Target, a secretion system C-terminal sorting domain-containing protein from Bacteroidota: MKKFLLSLLGIAMLFQFATAEKPAASSKRVIDIYEQEKVLFSTSDSYSGSITKVEVYTLSWSLLLTQEYSGVYSCSTDVSTLGSGNYIVKVTTTKTSYAERFNL

Starting design, an 88-residue minibinder: EEEEEEERERMKRRLLRLVRRAVREIEEEVGEEEAERFYRHIERAIRRGFAERLSRVSVLRLIQDIAGNYSAPLARAILQVIREFRRQ

A model of the two together, with the target as the first chain:
């Protein structure tokens, strides 16, 4: 019961920021995620903290893949074991987390 | 076989050129000494990756991992290279 409540609250807050707070502010930097050839390339800026974890979920938030990092400003995560379809990638840093949908 | 080797050599040279340009563009932000050290590190990794016949994407993973241990500006510069490199 607690896990569902925390999960739903976290998702709602992430979607709120992802949908409402995508301004082209000149000085703000964000977590940037780029997929190529079944590799997720993730980058964080100084304000967002360093990356400690990248997770991939189904659209119903079932965890498919986890990779931990030692606090890096960029990393790459192999998703070649995943089939074609839509997924959610969640990047966790020392300061925040950010999630977005991607397609394979 | 000769055509594949020349194509991979051109790919290597193009990637090195993109990285040099990207690092040069942020040199003022990170300083000349760090920019030079970073470029030599990435150059060695790219040359070794191609010599070991790593795939294109594996070389990109390698340089992204290196950049992530340097700084956010250098990591950003390498991601931009990765995006540009795909378009060719």
């Amino acid at each position: 019961m607690k896990k569902f409540l925390l999960s739903l609250l976290g998702i709602a807050m992430l979607f709120q920021f992802a949908t409402a707070e995508k301004p082209a502010a000149s000085s703000k930097r964000v977590i940037d995620i780029y997929e190529q050839e079944k590799v997720l390339f993730s980058t964080s800026d100084s304000y967002s903290g360093s990356i400690t974890k990248v997770e991939v979920y189904t659209l119903s938030w079932s965890l498919l893949l986890t990779q931990e990092y030692s606090g890096v400003y960029s990393c790459s995560t192999d998703v070649s074991t995943l089939g074609s379809g839509n997924y959610i990638v969640k990047v966790t840093t020392t300061k925040t987390s950010y999630a977005e949908r991607f397609n394979l | 076989e000769e055509e594949e080797e020349e194509e991979r050599e051109r790919m290597k040279r193009r990637l090195l050129r993109l990285v040099r340009r990207a690092v040069r563009e942020i040199e003022e932000e990170v300083g000349e000494e760090e920019a030079e050290r970073f470029y030599r590190h990435i150059e060695r990794a790219i040359r070794r990756g191609f010599a070991e016949r790593l795939s294109r994407v594996s070389v990109l993973r390698l340089i992204q991992d290196i950049a992530g241990n340097y700084s956010a500006p250098l990591a950003r510069a390498i991601l931009q290279v990765i995006r540009e490199f795909r378009r060719q």

The site lies mostly on the target's β-strands. It offers aromatic and nonpolar side chains at Tyr34, Val39, Phe41 and Tyr73, acidic ones at Asp32 and Glu37, and hydrogen-bonding groups from Tyr73 to Ser76. The binder meets this surface with helices 3 and 4. All structures here are computed, and the effect of each change is inferred from the modelled interface rather than measured.

The first step, R61H/A75T, makes predicted affinity much lower than that of the starting design. In helix 3, the binder's Arg61 lies against target Val39 and Phe41 and hydrogen-bonds to Ser76, while Ala75 in helix 4 rests on target Tyr73. The variant cannot be placed reliably on the target. Histidine may lack arginine's reach, or threonine may crowd the tyrosine, but the two effects cannot be separated.

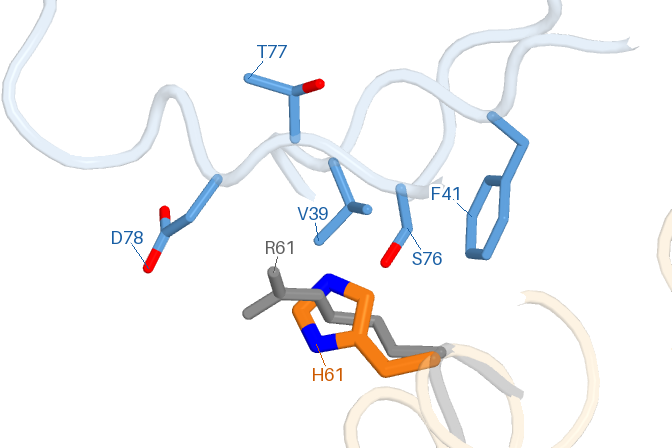
R61H laid onto the starting pose, with the old side chain in gray, the new one in orange and target residues, including Val39, Phe41 and Ser76, in blue. Here and below, any dashes link polar atoms that lie close in one sampled model; a bond that most other predictions lack is treated as absent in the text.

D65L is expected to reduce affinity sharply. Asp65 in binder helix 3 hydrogen-bonds to target Ser76, whereas leucine has no polar side-chain group and finds no lasting partner. The binder's neighbouring Gln64 also trades a hydrogen bond to target Ser74 for one to the backbone of Ser42. This disturbance of the local polar contacts may contribute to the drop.

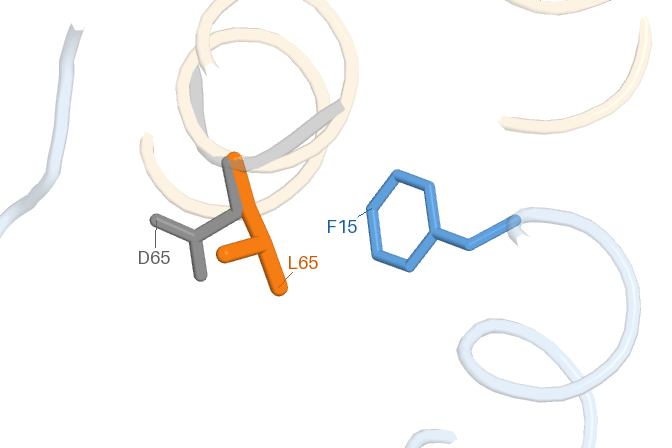
D65L with target Phe15, the old binder laid onto the new pose.

With V57M, predicted affinity is higher. Val57 in binder helix 3 touches target Glu37 and Val39; methionine keeps both and extends to Gln36 and Phe41. The larger nonpolar side chain probably covers this patch more fully. Elsewhere, binder Leu79 gains contact with target Tyr34, and binder Gln64 loses a hydrogen bond to target Ser74. V57M is carried forward, and this design becomes the current lead.

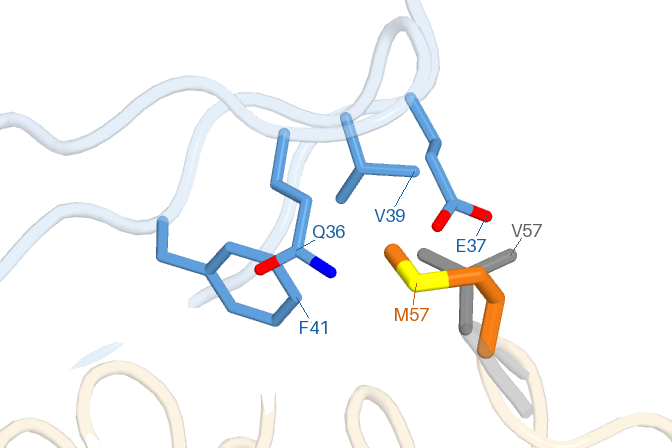
V57M beside target Gln36, Glu37, Val39 and Phe41.

The predicted effect of A67P/P73K is strongly negative. The binder's Ala67 in helix 3 and Pro73 in helix 4 only graze target Ser74 and Ser46, respectively, and the variant has no dependable binding geometry. Proline lacks the backbone NH that a helix needs, so at position 67 it could distort the segment that presents Gly68 to the target. A contribution from the lysine cannot be excluded.

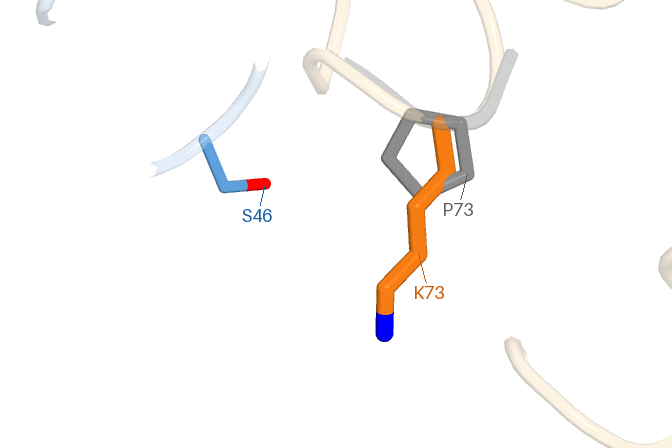
P73K near target Ser46, laid onto the current lead's pose.

R83D lowers predicted affinity by a wide margin. Arg83 in binder helix 4 forms a salt bridge with target Asp32 and leans on Tyr34. With aspartate there, the binder's position becomes uncertain. The likely reason is that a short, negative side chain both gives up the reach to the aromatic ring and faces a like charge.

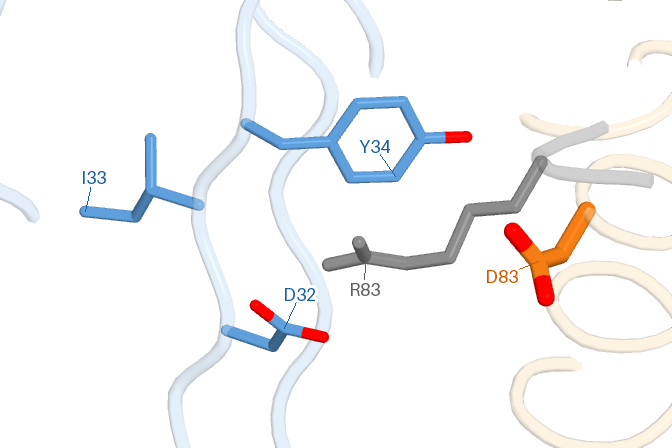
R83D with target Asp32, Ile33 and Tyr34.

For R56T/A75V, predicted affinity is far below that of the current lead. The changes remove the helix 3 arginine that pairs with target Glu37 and enlarge the helix 4 alanine that sits against target Tyr73. No trustworthy complex emerges. Either the lost salt bridge or a branched side chain in a tight space could be responsible.

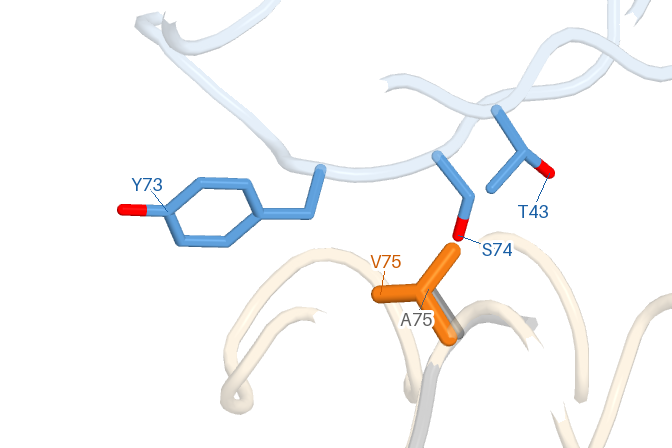
A75V laid onto the current lead's pose, near target Thr43, Tyr73 and Ser74.

D65Y leaves predicted affinity about the same and is not kept. In the current lead, binder Asp65 hydrogen-bonds to the backbone of target Ser76, while tyrosine makes no persistent contact. That bond therefore appears dispensable here, which makes its loss a poor explanation for the earlier D65L result. The contacts do not show why the two replacements differ, although leucine was tried before V57M was in place.

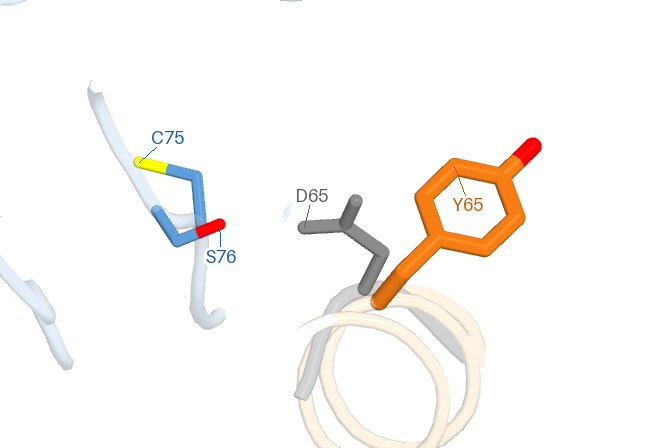
D65Y next to target Cys75 and Ser76.

M57H/S71I is expected to reduce affinity greatly. The binder's Met57 spans target Gln36, Glu37, Val39 and Phe41, whereas Ser71, in the loop between helices 3 and 4, only brushes target Tyr73. The variant's placement is too uncertain to read new contacts. A rigid, polar histidine may suit the valine and phenylalanine poorly, but the isoleucine could also disturb the loop.

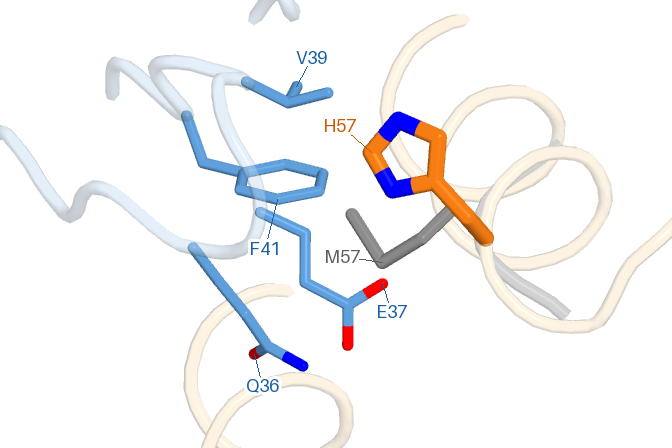
M57H laid onto the current lead's pose, among target Gln36, Glu37, Val39 and Phe41.

The predicted effect of S71T is neutral. Like serine, threonine in this binder loop makes only glancing contact with target Tyr73. Binder Leu79 picks up target Phe41 and Thr43, while the binder loses hydrogen bonds from Arg61 to the Ser76 backbone and from Gln64 to Thr43, along with the contact of Ala72 with Ser46. These shifts may offset one another, and the current lead stays.

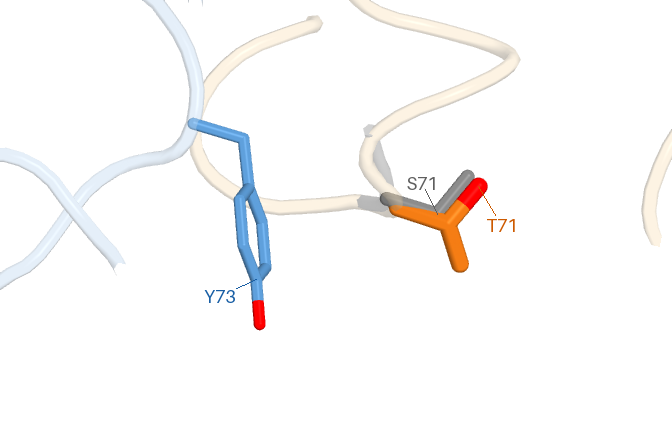
S71T beside target Tyr73, the old binder laid onto the new pose.

Predicted affinity falls steeply with R61E/Q64E. Both original helix 3 residues lie on target Phe41, with Arg61 hydrogen-bonding to target Ser76 and Gln64 to target Thr43 and Ser74. The variant settles into no credible binding mode. Burying glutamates against an aromatic surface, in a site that already carries acidic residues, is probably costly, though neither change is tested alone.

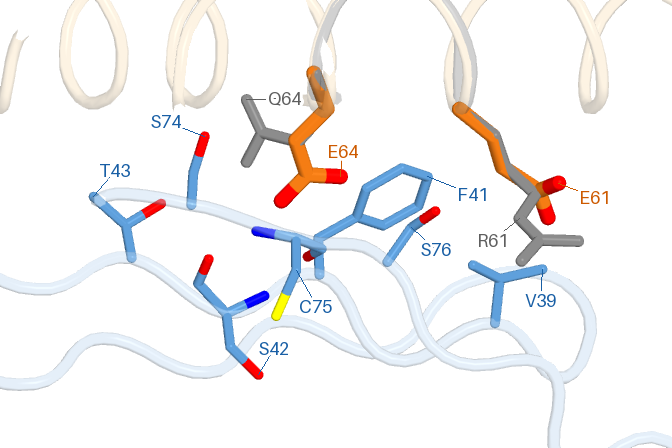
R61E/Q64E laid onto the current lead's pose, with target residues including Phe41, Thr43, Ser74 and Ser76.

P73E makes no appreciable difference to predicted affinity, so the proline stays. Near the start of binder helix 4, either residue only skims target Ser46. The position seems peripheral enough to accept a charge without gaining anything from it.

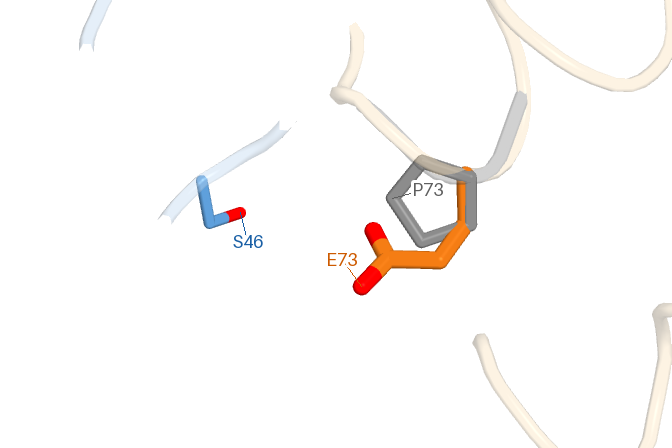
P73E near target Ser46, the old binder laid onto the new pose.

Q64L/R76H is expected to enhance affinity. Leu64 in binder helix 3 gives up glutamine's hydrogen bond to target Thr43 but still lies against Phe41, Ser74 and Cys75 and keeps the backbone hydrogen bond to Ser74. In helix 4, Arg76 lightly touches target Thr43, and His76 is similarly loose against Arg29, Asp32 and Thr43. Binder Leu79 gains target Phe41 and Thr43, while binder Ala72 loses target Ser46. A more hydrophobic cluster around Phe41 is a plausible explanation, but the gain belongs to the pair. Both changes join V57M in the current lead.

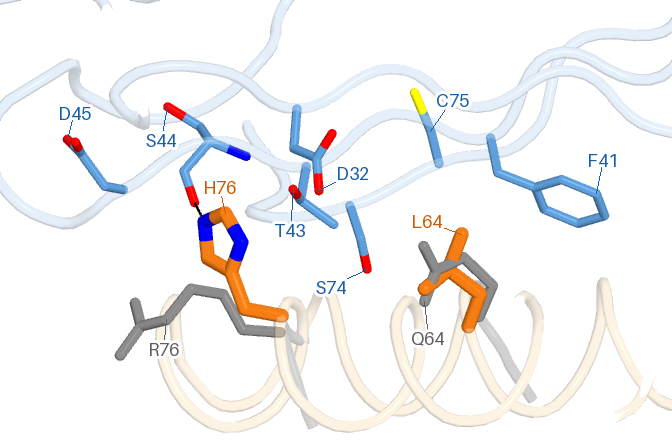
Q64L/R76H with target residues including Asp32, Phe41, Thr43, Ser74 and Cys75.

G68M has a large negative predicted effect. Gly68 in binder helix 3 uses its backbone to hydrogen-bond with the backbone of target Tyr73 and with Ser74. Methionine replaces these bonds with side-chain contacts to Phe41, Ser74 and Cys75, and the binder shifts. Target Glu37 now pairs with binder Arg61 instead of Arg56, and binder Met57 leaves Glu37 and Val39 while gaining a backbone hydrogen bond to Gln36. Glycine probably permits a close approach that a bulky side chain blocks.

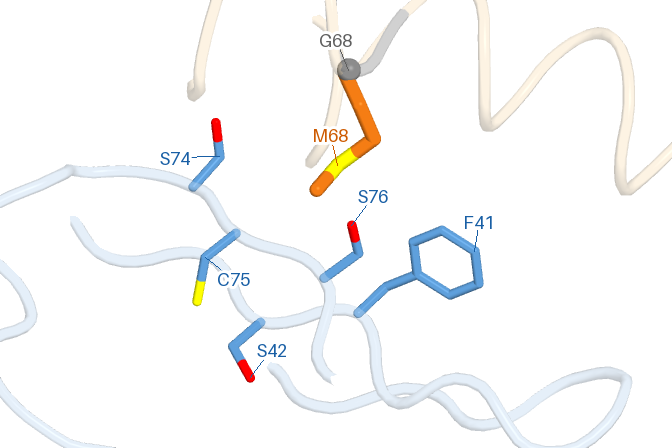
G68M with target residues including Phe41, Ser74 and Cys75, the old binder laid onto the new pose.

After M57I/L62T, predicted affinity is essentially unchanged, and neither helix 3 change is kept. Isoleucine reaches the same target residues as methionine, and position 62 has no regular contact as either leucine or threonine. Binder Leu60 gains contact with target Phe41, while binder Leu64 loses target Cys75.

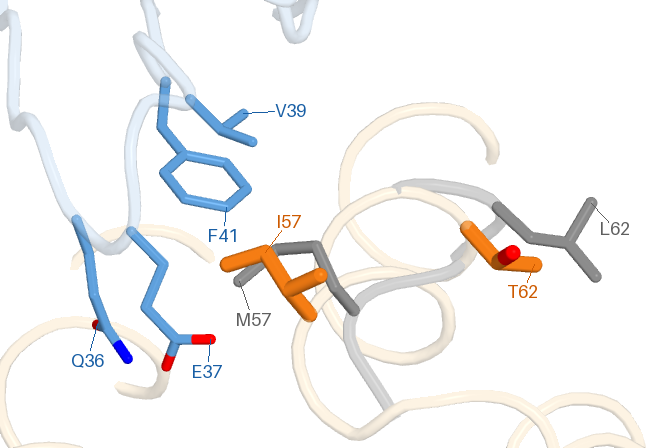
M57I/L62T with target Gln36, Glu37, Val39 and Phe41.

E34L is expected neither to enhance nor to reduce affinity. This position is in binder helix 2, away from the site, and neither glutamate nor leucine engages the target. The new hydrophobic side chain apparently has nothing on the target to cover, and the change is dropped.

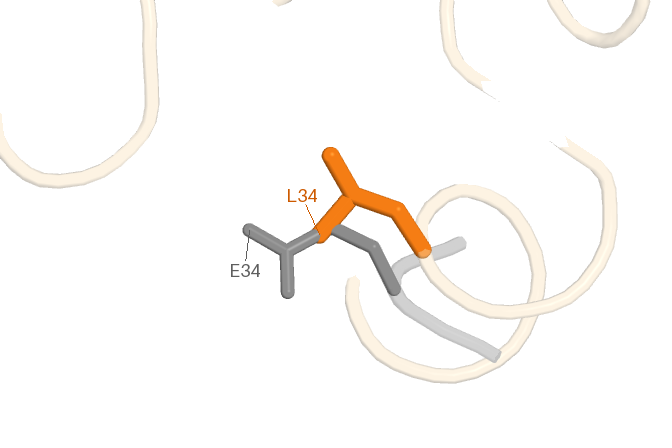
E34L, with no target residue close enough to be drawn.

M57I on its own gives about the same predicted affinity as the current lead. Isoleucine again covers target Gln36, Glu37, Val39 and Phe41, and binder Leu60 again meets Phe41. Together with the V57M step, this suggests that the position benefits from a nonpolar side chain larger than valine, whether branched or not. Methionine is retained.

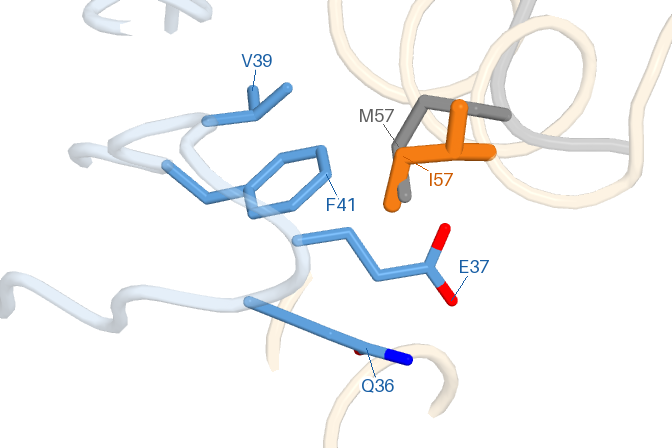
M57I against target Gln36, Glu37, Val39 and Phe41.

With R61K/I82K, predicted affinity is much lower. Lysine keeps the charge of binder Arg61 but lacks its guanidinium group, which may matter for hydrogen bonding to target Ser76. In helix 4, the other lysine puts a charge where Ile82 nestles against target Tyr34 and Phe41. The variant yields no reliable complex, and either change could account for the loss.

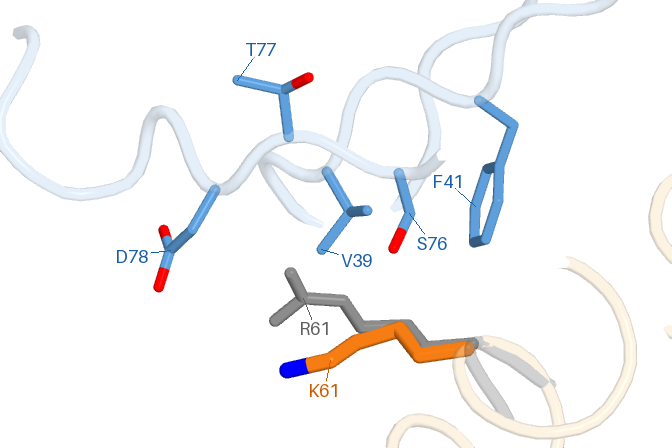
R61K laid onto the current lead's pose, with target residues including Val39, Phe41 and Ser76.

The best design overall carries V57M/Q64L/R76H. Its interface is modelled with confidence, and its predicted affinity is much higher than that of the starting design.

Final sequence: EEEEEEERERMKRRLLRLVRRAVREIEEEVGEEEAERFYRHIERAIRRGFAERLSRMSVLRLILDIAGNYSAPLAHAILQVIREFRRQ

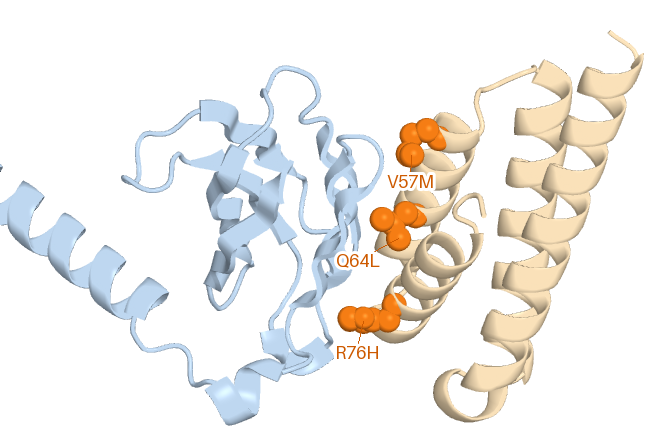
The whole final complex, with the target in pale blue, the binder in pale orange and the side chains changed by V57M/Q64L/R76H as orange spheres.

Against this target, the predictions favor a binder that covers Tyr34, Val39 and Phe41 with nonpolar side chains. That means methionine or isoleucine at binder position 57, supported by Leu79 and Ile82, and leucine at 64, whose benefit is seen only together with His76. Around this centre they favor long, positive side chains: Arg83 opposite target Asp32, Arg56 opposite Glu37, and Arg61 reaching across Val39 and Phe41 to Ser76. The evidence is most direct for Arg83, since the others are changed only in pairs. Where the binder approaches target Tyr73 and Ser74, the predictions favor small residues, with glycine at 68 and, less certainly, alanine at 75.

The predictions argue against an acid at binder position 83, bulk at 68 and leucine at 65. Paired changes also cast doubt on acids at 61 and 64, polar or charged residues at 57 and 82, and proline within helix 3. Positions 34, 62, 71 and 73 contact the target little or not at all, and each tolerates a replacement without any predicted gain.